Antibody Fv recognition of a LytTR family transcriptional regulator

The target, a LytTR family transcriptional regulator from an unclassified Emticicia (possibly a single domain): MNTAPSNRVHIAGELYVQPVNVIKLVASINYTTIYLVDGKQYMVALTISRVLQVLLPHGQFIRTHRRNVINLAYVLQQTSNGLLLKNNETIDWSRRRRKEIKTRLRELN

The starting Fv: VH: EVQLVQSGAEVKKPGESLRISCKGSGYDFADYWISWVRQMPGKGLEWMGRIYPEDSYTNYSPSFQGHVTLSADKSISTAYLQWSSLKASDTAIYYCARGDWLFQGVMDSWGQGTLVTVSS VL: DIQMTQSPSSLSASVGDRVTITCRASQSIKVVVNWYQQKPGKAPKLLIYADNYLASGVPSRFSGRLSGTDFTLTISSLQPEDFATYYCQQDDDRLFTFGQGTKVEIK

Structure prediction before any mutation:
């Protein structure tokens, strides 16, 4: 069975993504890298807020760091050293964000 | 309900120091950014900088870097804007505003403003 | 540095009119824009965040949009309480620059 292409959103140039496949966004100085669950990565010359603006209606996202946004749909559990994602990656978060992240994780469960 | 209450109007002379305050209530003060915004008489809004009260991390607009100091005392839910030496061009209304993390430029709640008048 | 160019600087309109205010950031495609309303003698109030998301309690006659390189605020049917000055604000995740404002006057 094929997934319908109507779930794609435009990010930049010719790049379209399915928001359900976005696991996280990571900002660098002039770029945002979009990480997909299948291991693909796309670097775009946009702010993380610009990319998030396009994705916001299509998922639950949390800012874990000034430079990091994660899709809560891919969080398996909190560990002592970060958030474990469904792709077995562990993601750090800012100390400033710990309280809000714990609240959001409680609400998911 | 979220409230930001600022200190009262100030009348000062050039060269004097000044610190004005912004007290937050109705939310977890330390976990939200506080921005400061200047509005000179008859003019628009200018973002001056922000502080995160939990650890006092600050960002300044380049136009205000070195001209003002932001600080906070999270134990009393209060943020401060401070000048070491006022100029007549500092005459303005100054607002504090609460910022969020998801879209960090958003200012979703505002104080009533503090009028600062600097004249010889 | 990033500048916001907001137009018009002022306009006069009648109750019921459709009003459109435009901002252009030097990095329009890369950033998001927030919109604020300020009534005389009052603090600004958030209307729209991240281009087009309506702030809580804001009437649906207000809308925002990015089209090409222009960010727009539209009031679909102007009401007497909409007499105010409107500001856009650029958000590039680092600096939060305001436009110069648009004063909306009732004809």

The site comprised a helical face, from Ile48 to Pro57, and a basic region containing Arg63, Arg66, Arg96, Arg97 and Lys99. The VL loops lay along the helix, CDR-H3 reached Leu52, Leu56 and the strand residue Ile62, and CDR-H1 and CDR-H2 faced the basic region.

Binder residues are marked VH or VL and numbered sequentially along each chain; unmarked residues belong to the target. All structures were predicted, and effects on binding were inferred from scoring the modelled interfaces rather than measured.

1. VH D31K with VL V32A was predicted to bind far worse than the starting design. VL Val32 had rested against Ser49, Arg50 and Gln53 on the helix, whereas VH Asp31 only grazed Lys99. The variant could not be placed reliably on the target. Lost packing or a positive charge near Lys99 could have been responsible.

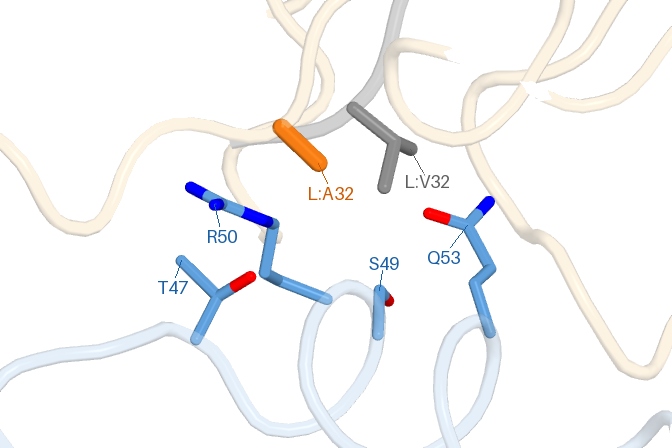
VL V32A beside Ser49, Arg50 and Gln53, with the old side chain gray, the new one orange and target residues blue. These views use one predicted model apiece and draw its polar contacts as dashes; a bond that most other predictions lack is treated as absent in the text.

2. VH D28W was predicted to strengthen binding, and this variant became the incumbent, the design on which further substitutions were made. The CDR-H1 aspartate had formed a salt bridge with Lys99; the tryptophan lay against Arg96 instead. VH Asp31 gained contact with Arg97 and VH Tyr52 with Arg66, VH Trp101 traded Arg66 for Glu100, and VL Asp93 lost its salt bridge to Arg63. A broad ring against arginine, together with these adjustments, apparently outweighed the lost ion pairs.

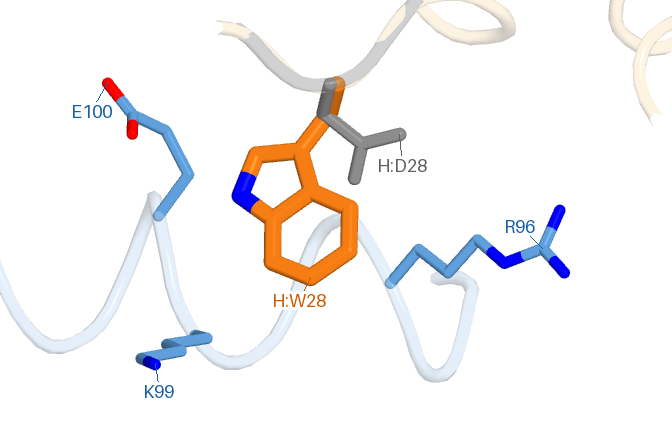
VH D28W with Arg96, Lys99 and Glu100 of the target.

3. Combining VH Y57H and VH F103N greatly weakened predicted binding. VH Tyr57 had contacted Arg66, while VH Phe103 in CDR-H3 covered Ser49, Leu52, Gln53 and Leu56. No dependable binding mode emerged. A small polar asparagine would suit the leucine patch poorly, although the histidine may also have contributed.

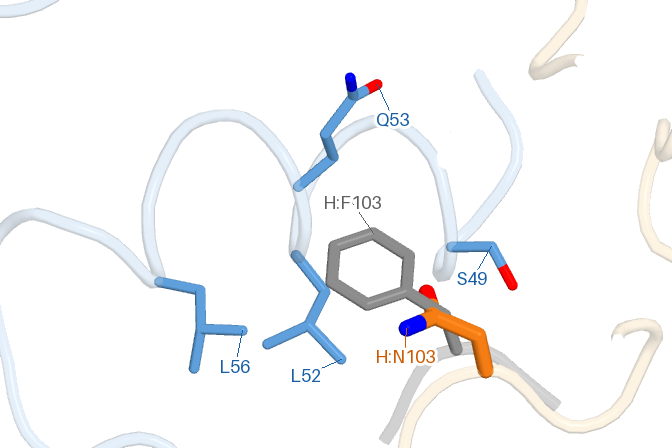
VH F103N beside target Ser49, Leu52, Gln53 and Leu56.

4. VH Y32L with VL S28R left predicted binding essentially unchanged, and neither was kept. VH Tyr32 had only brushed Glu100, as VL Ser28 had Arg50, and neither replacement made a persistent contact. Both positions seemed peripheral in this complex.

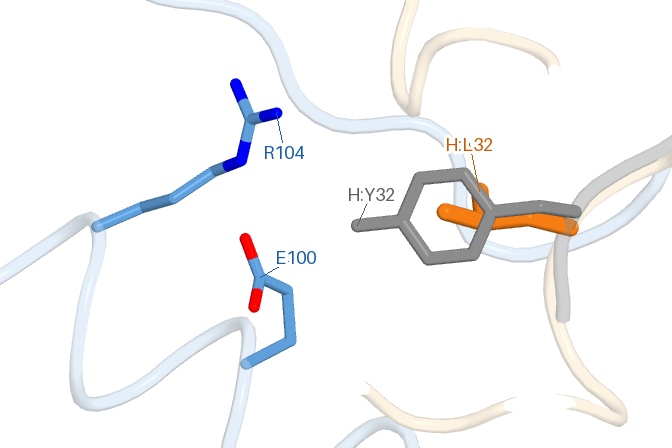
VH Y32L with target Glu100 and Arg104.

5. The pair VH Q104R and VL D93P was predicted to bind much worse than the incumbent. VH Gln104 had lain against Arg63 and Arg66. VL Asp93, in CDR-L3, had touched Thr47 and hydrogen-bonded to Ser49 and the Ile48 backbone. The variant's placement was uncertain, and either substitution could explain this: arginine brought positive charge toward other arginines, while proline removed a hydrogen-bonding side chain.

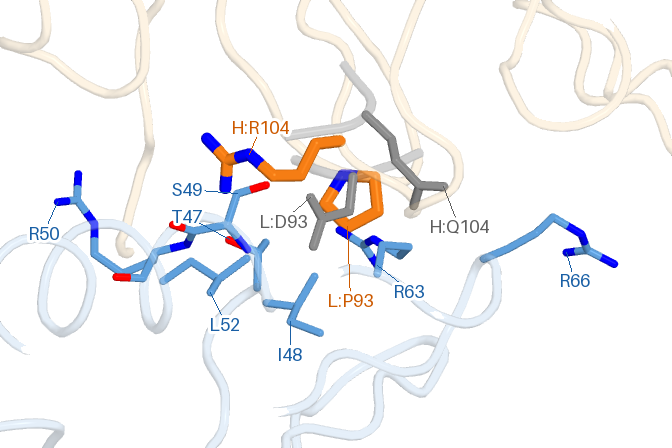
VH Q104R and VL D93P with target Thr47, Ile48, Ser49, Arg63 and Arg66.

6. VL D91N was predicted to weaken binding severely. VL Asp91 had made only glancing contact with Ser49, yet the asparagine variant yielded no trustworthy complex. The contacts did not explain so large an effect; the lost charge may have mattered near this basic target.

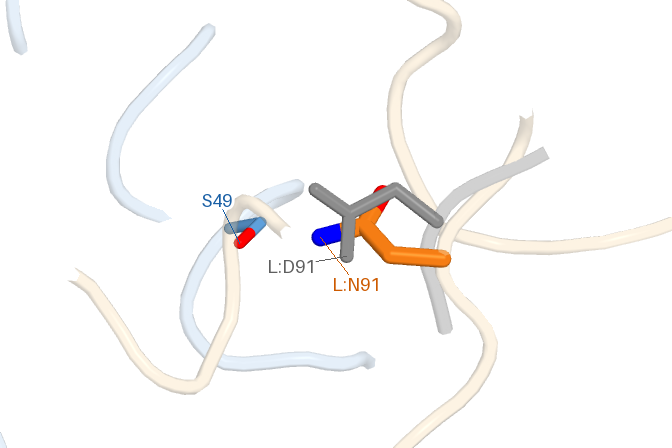
VL D91N and target Ser49.

7. With VL V32W, the Fv was predicted to bind far worse. The CDR-L1 valine had fitted against Ser49, Arg50 and Gln53, and no reliable arrangement was found for the tryptophan variant. The indole was probably too large for a position so close to the helix.

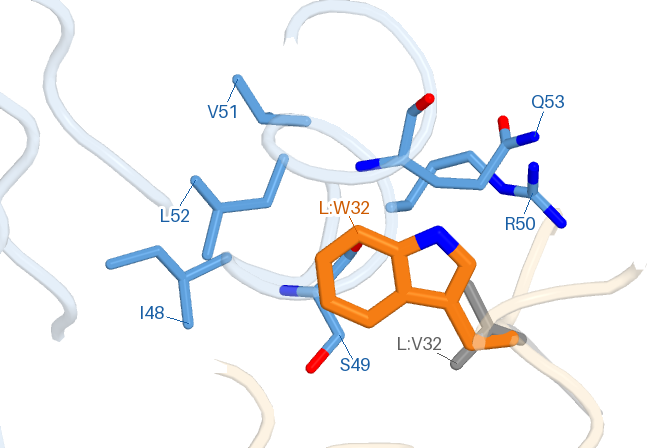
VL V32W with target residues Ile48 to Gln53.

8. VH Y57F made no appreciable difference to predicted binding, so the incumbent kept its tyrosine. Both rings lay against Arg66, which suggested that the hydroxyl at this CDR-H2 position was dispensable.

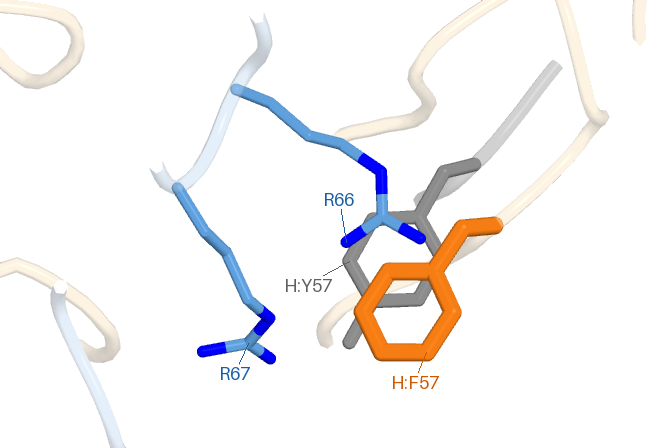
VH Y57F beside target Arg66 and Arg67.

9. VH W101Y was predicted to bind better and joined VH D28W in the incumbent. The CDR-H3 tryptophan had contacted Arg97 and Glu100 and hydrogen-bonded to the Arg63 backbone. Tyrosine preserved that bond and the Glu100 contact, but lay against Ile62 and Arg63 in place of Arg97. The smaller ring apparently fitted more closely along the strand while still offering a polar group.

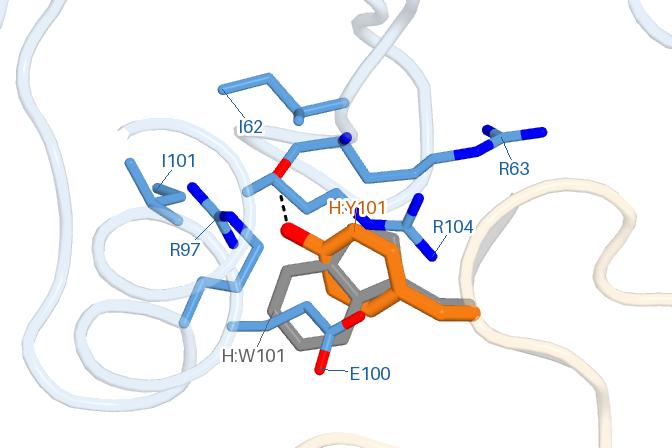
VH W101Y among target Ile62, Arg63, Arg97 and Glu100.

10. Predicted binding weakened sharply with VL Y53S. The CDR-L2 tyrosine had covered Gln53, Leu56 and Pro57 and hydrogen-bonded to the Gln53 backbone. The variant had no well-defined position on the target. Serine retained a hydroxyl, but presumably lacked both the reach and the nonpolar surface of the ring.

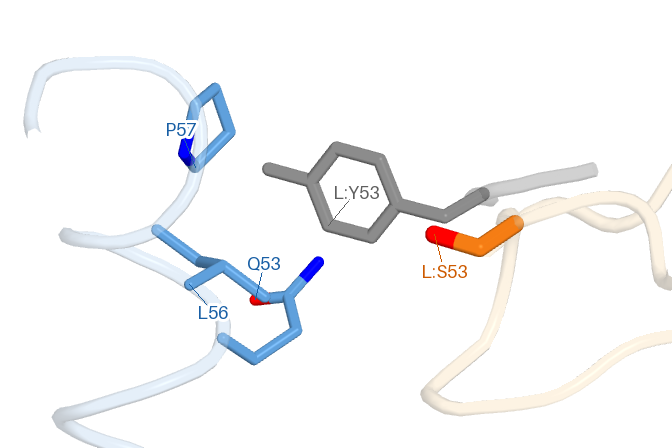
VL Y53S with target Gln53, Leu56 and Pro57.

11. VH D31E together with VL V31S was predicted to bind much worse. VH Asp31 had contacted Arg96 and Arg97, hydrogen-bonding to the latter's backbone; the longer glutamate instead paired with Lys102. The backbone of VL Val31 had bonded to Arg50, whereas serine held no lasting contact. The Fv shifted, separating VH Tyr101 from Arg63 and breaking a hydrogen bond between VH Tyr32 and Glu100. The new salt bridge evidently did not repay these losses, which could not be assigned to either substitution alone.

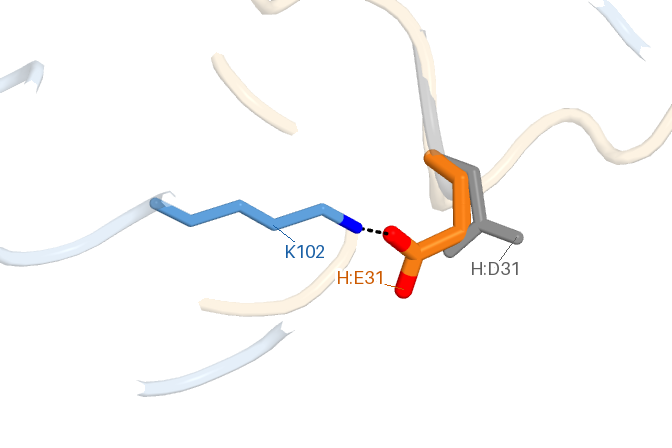
VH D31E and target Lys102.

12. VH Y57R was predicted to weaken binding greatly. The tyrosine had rested on Arg66, and the variant gave no credible complex. Since phenylalanine had been tolerated here, the likely cause was the exchange of a neutral ring for a positive charge beside a target arginine.

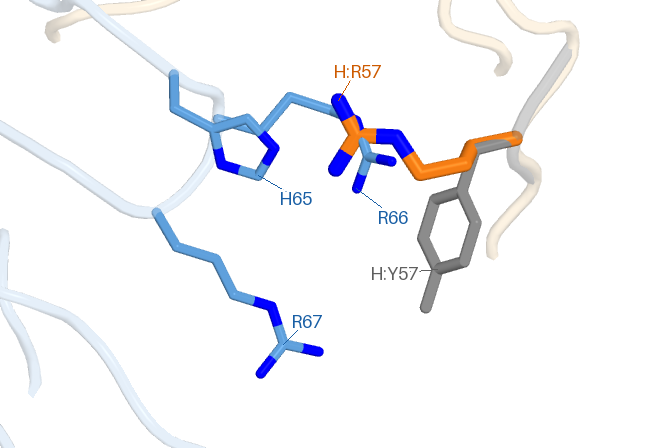
VH Y57R near target His65, Arg66 and Arg67.

13. The VH D52 variant, from the substitution VH Y52D, was predicted to bind far worse. This CDR-H2 tyrosine had also lain against Arg66, and without it the Fv could not be positioned with confidence. Aspartate offered a complementary charge, but that apparently could not replace the ring's reach and flat surface.

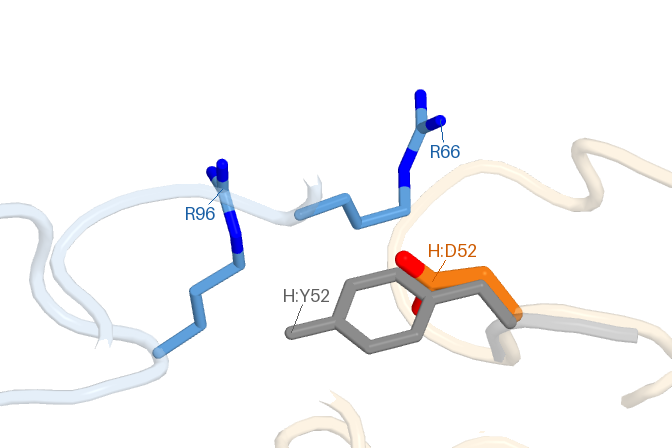
VH Y52D with target Arg66 and Arg96.

14. VH Q104E with VL R94N was predicted to strengthen binding, and both entered the incumbent. VH Gln104 had contacted Arg63 and Arg66 and bonded to the Arg66 backbone. Glutamate stayed against Arg63 and formed salt bridges with it and Arg97. VL Arg94 had scarcely reached Ile29, and asparagine made no stable contact. VH Trp28 and VH Asp31 gained contacts with Glu100, while VH Tyr52 left Arg66. The salt bridges offered a plausible explanation, but removing a positive charge from VL may also have helped.

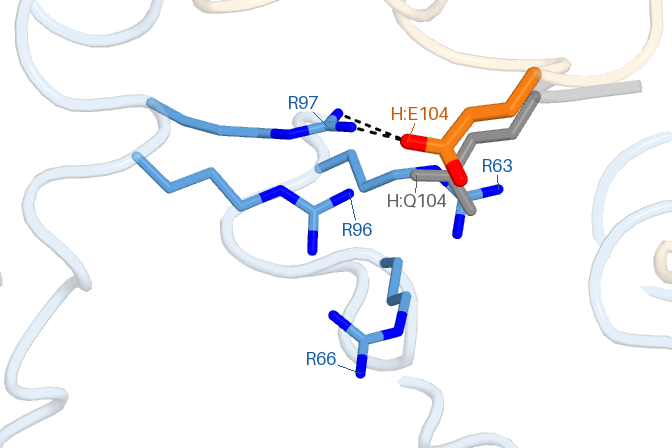
VH Q104E among target Arg63, Arg66, Arg96 and Arg97.

15. VL D93F made predicted binding far worse. The aspartate had touched Thr47 and hydrogen-bonded to the Ser49 side chain and the backbones of Ile48 and Ser49. No convincing complex was obtained with phenylalanine. A carboxylate suits the exposed amides at the start of a helix, which a bulky nonpolar ring would probably crowd and leave unsatisfied.

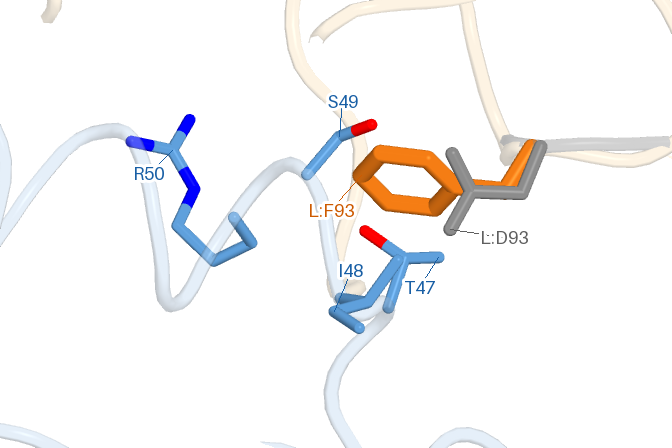
VL D93F beside target Thr47, Ile48, Ser49 and Arg50.

16. VH Y52V with VH Y57T was predicted to weaken binding severely. In the incumbent, VH Tyr52 lay against Arg96 and Arg97 and hydrogen-bonded to Arg97, while VH Tyr57 only skimmed Arg66. The variant's binding mode was unresolved. Short branched side chains probably could not replace the rings, although their separate effects were not isolated.

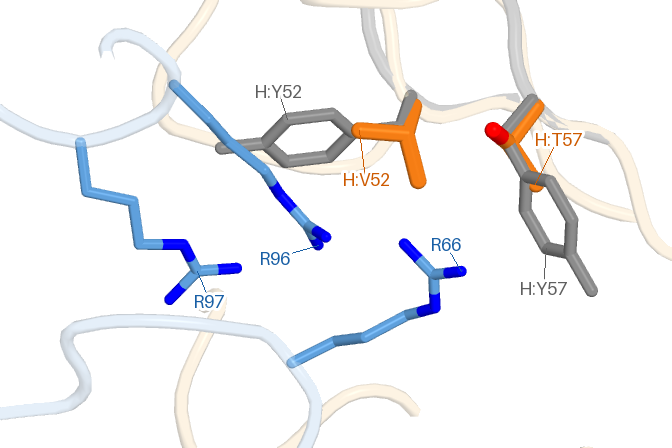
VH Y52V and VH Y57T with target Arg66, Arg96 and Arg97.

The best design came from trial 14 and carried VH D28W, VH W101Y, VH Q104E and VL R94N. It was predicted to bind far better than the starting Fv, with moderate confidence in the modelled interface.

Its sequence: VH: EVQLVQSGAEVKKPGESLRISCKGSGYWFADYWISWVRQMPGKGLEWMGRIYPEDSYTNYSPSFQGHVTLSADKSISTAYLQWSSLKASDTAIYYCARGDYLFEGVMDSWGQGTLVTVSS VL: DIQMTQSPSSLSASVGDRVTITCRASQSIKVVVNWYQQKPGKAPKLLIYADNYLASGVPSRFSGRLSGTDFTLTISSLQPEDFATYYCQQDDDNLFTFGQGTKVEIK

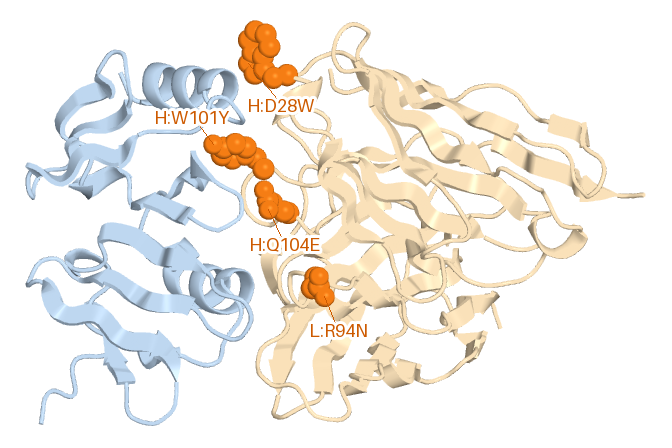
The final complex, with the target pale blue, the binder pale orange and the side chains that differ from the start as orange spheres.

Along the helix, the predictions favored a close fit: a compact valine at VL 32, an aspartate at VL 93 to accept hydrogen bonds, and a tyrosine at VL 53 over Leu56 and Pro57. VH Leu102 and VH Phe103 covered the nonpolar patch around Leu52, although neither was tested alone. In the basic region, they favored aromatic side chains: tryptophan at VH 28, tyrosine at VH 52 and VH 101, and tyrosine or phenylalanine at VH 57. Glutamate at VH 104, within reach of Arg63 and Arg97, was favored in combination with VL Asn94.

The predictions argued against bulky rings at VL 32 or VL 93, positive charge at VH 57, asparagine in place of VL Asp91, and short polar replacements for VH Tyr52 or VL Tyr53. Negative charge appeared to suit this target where it accompanied aromatic packing, but not where it replaced it.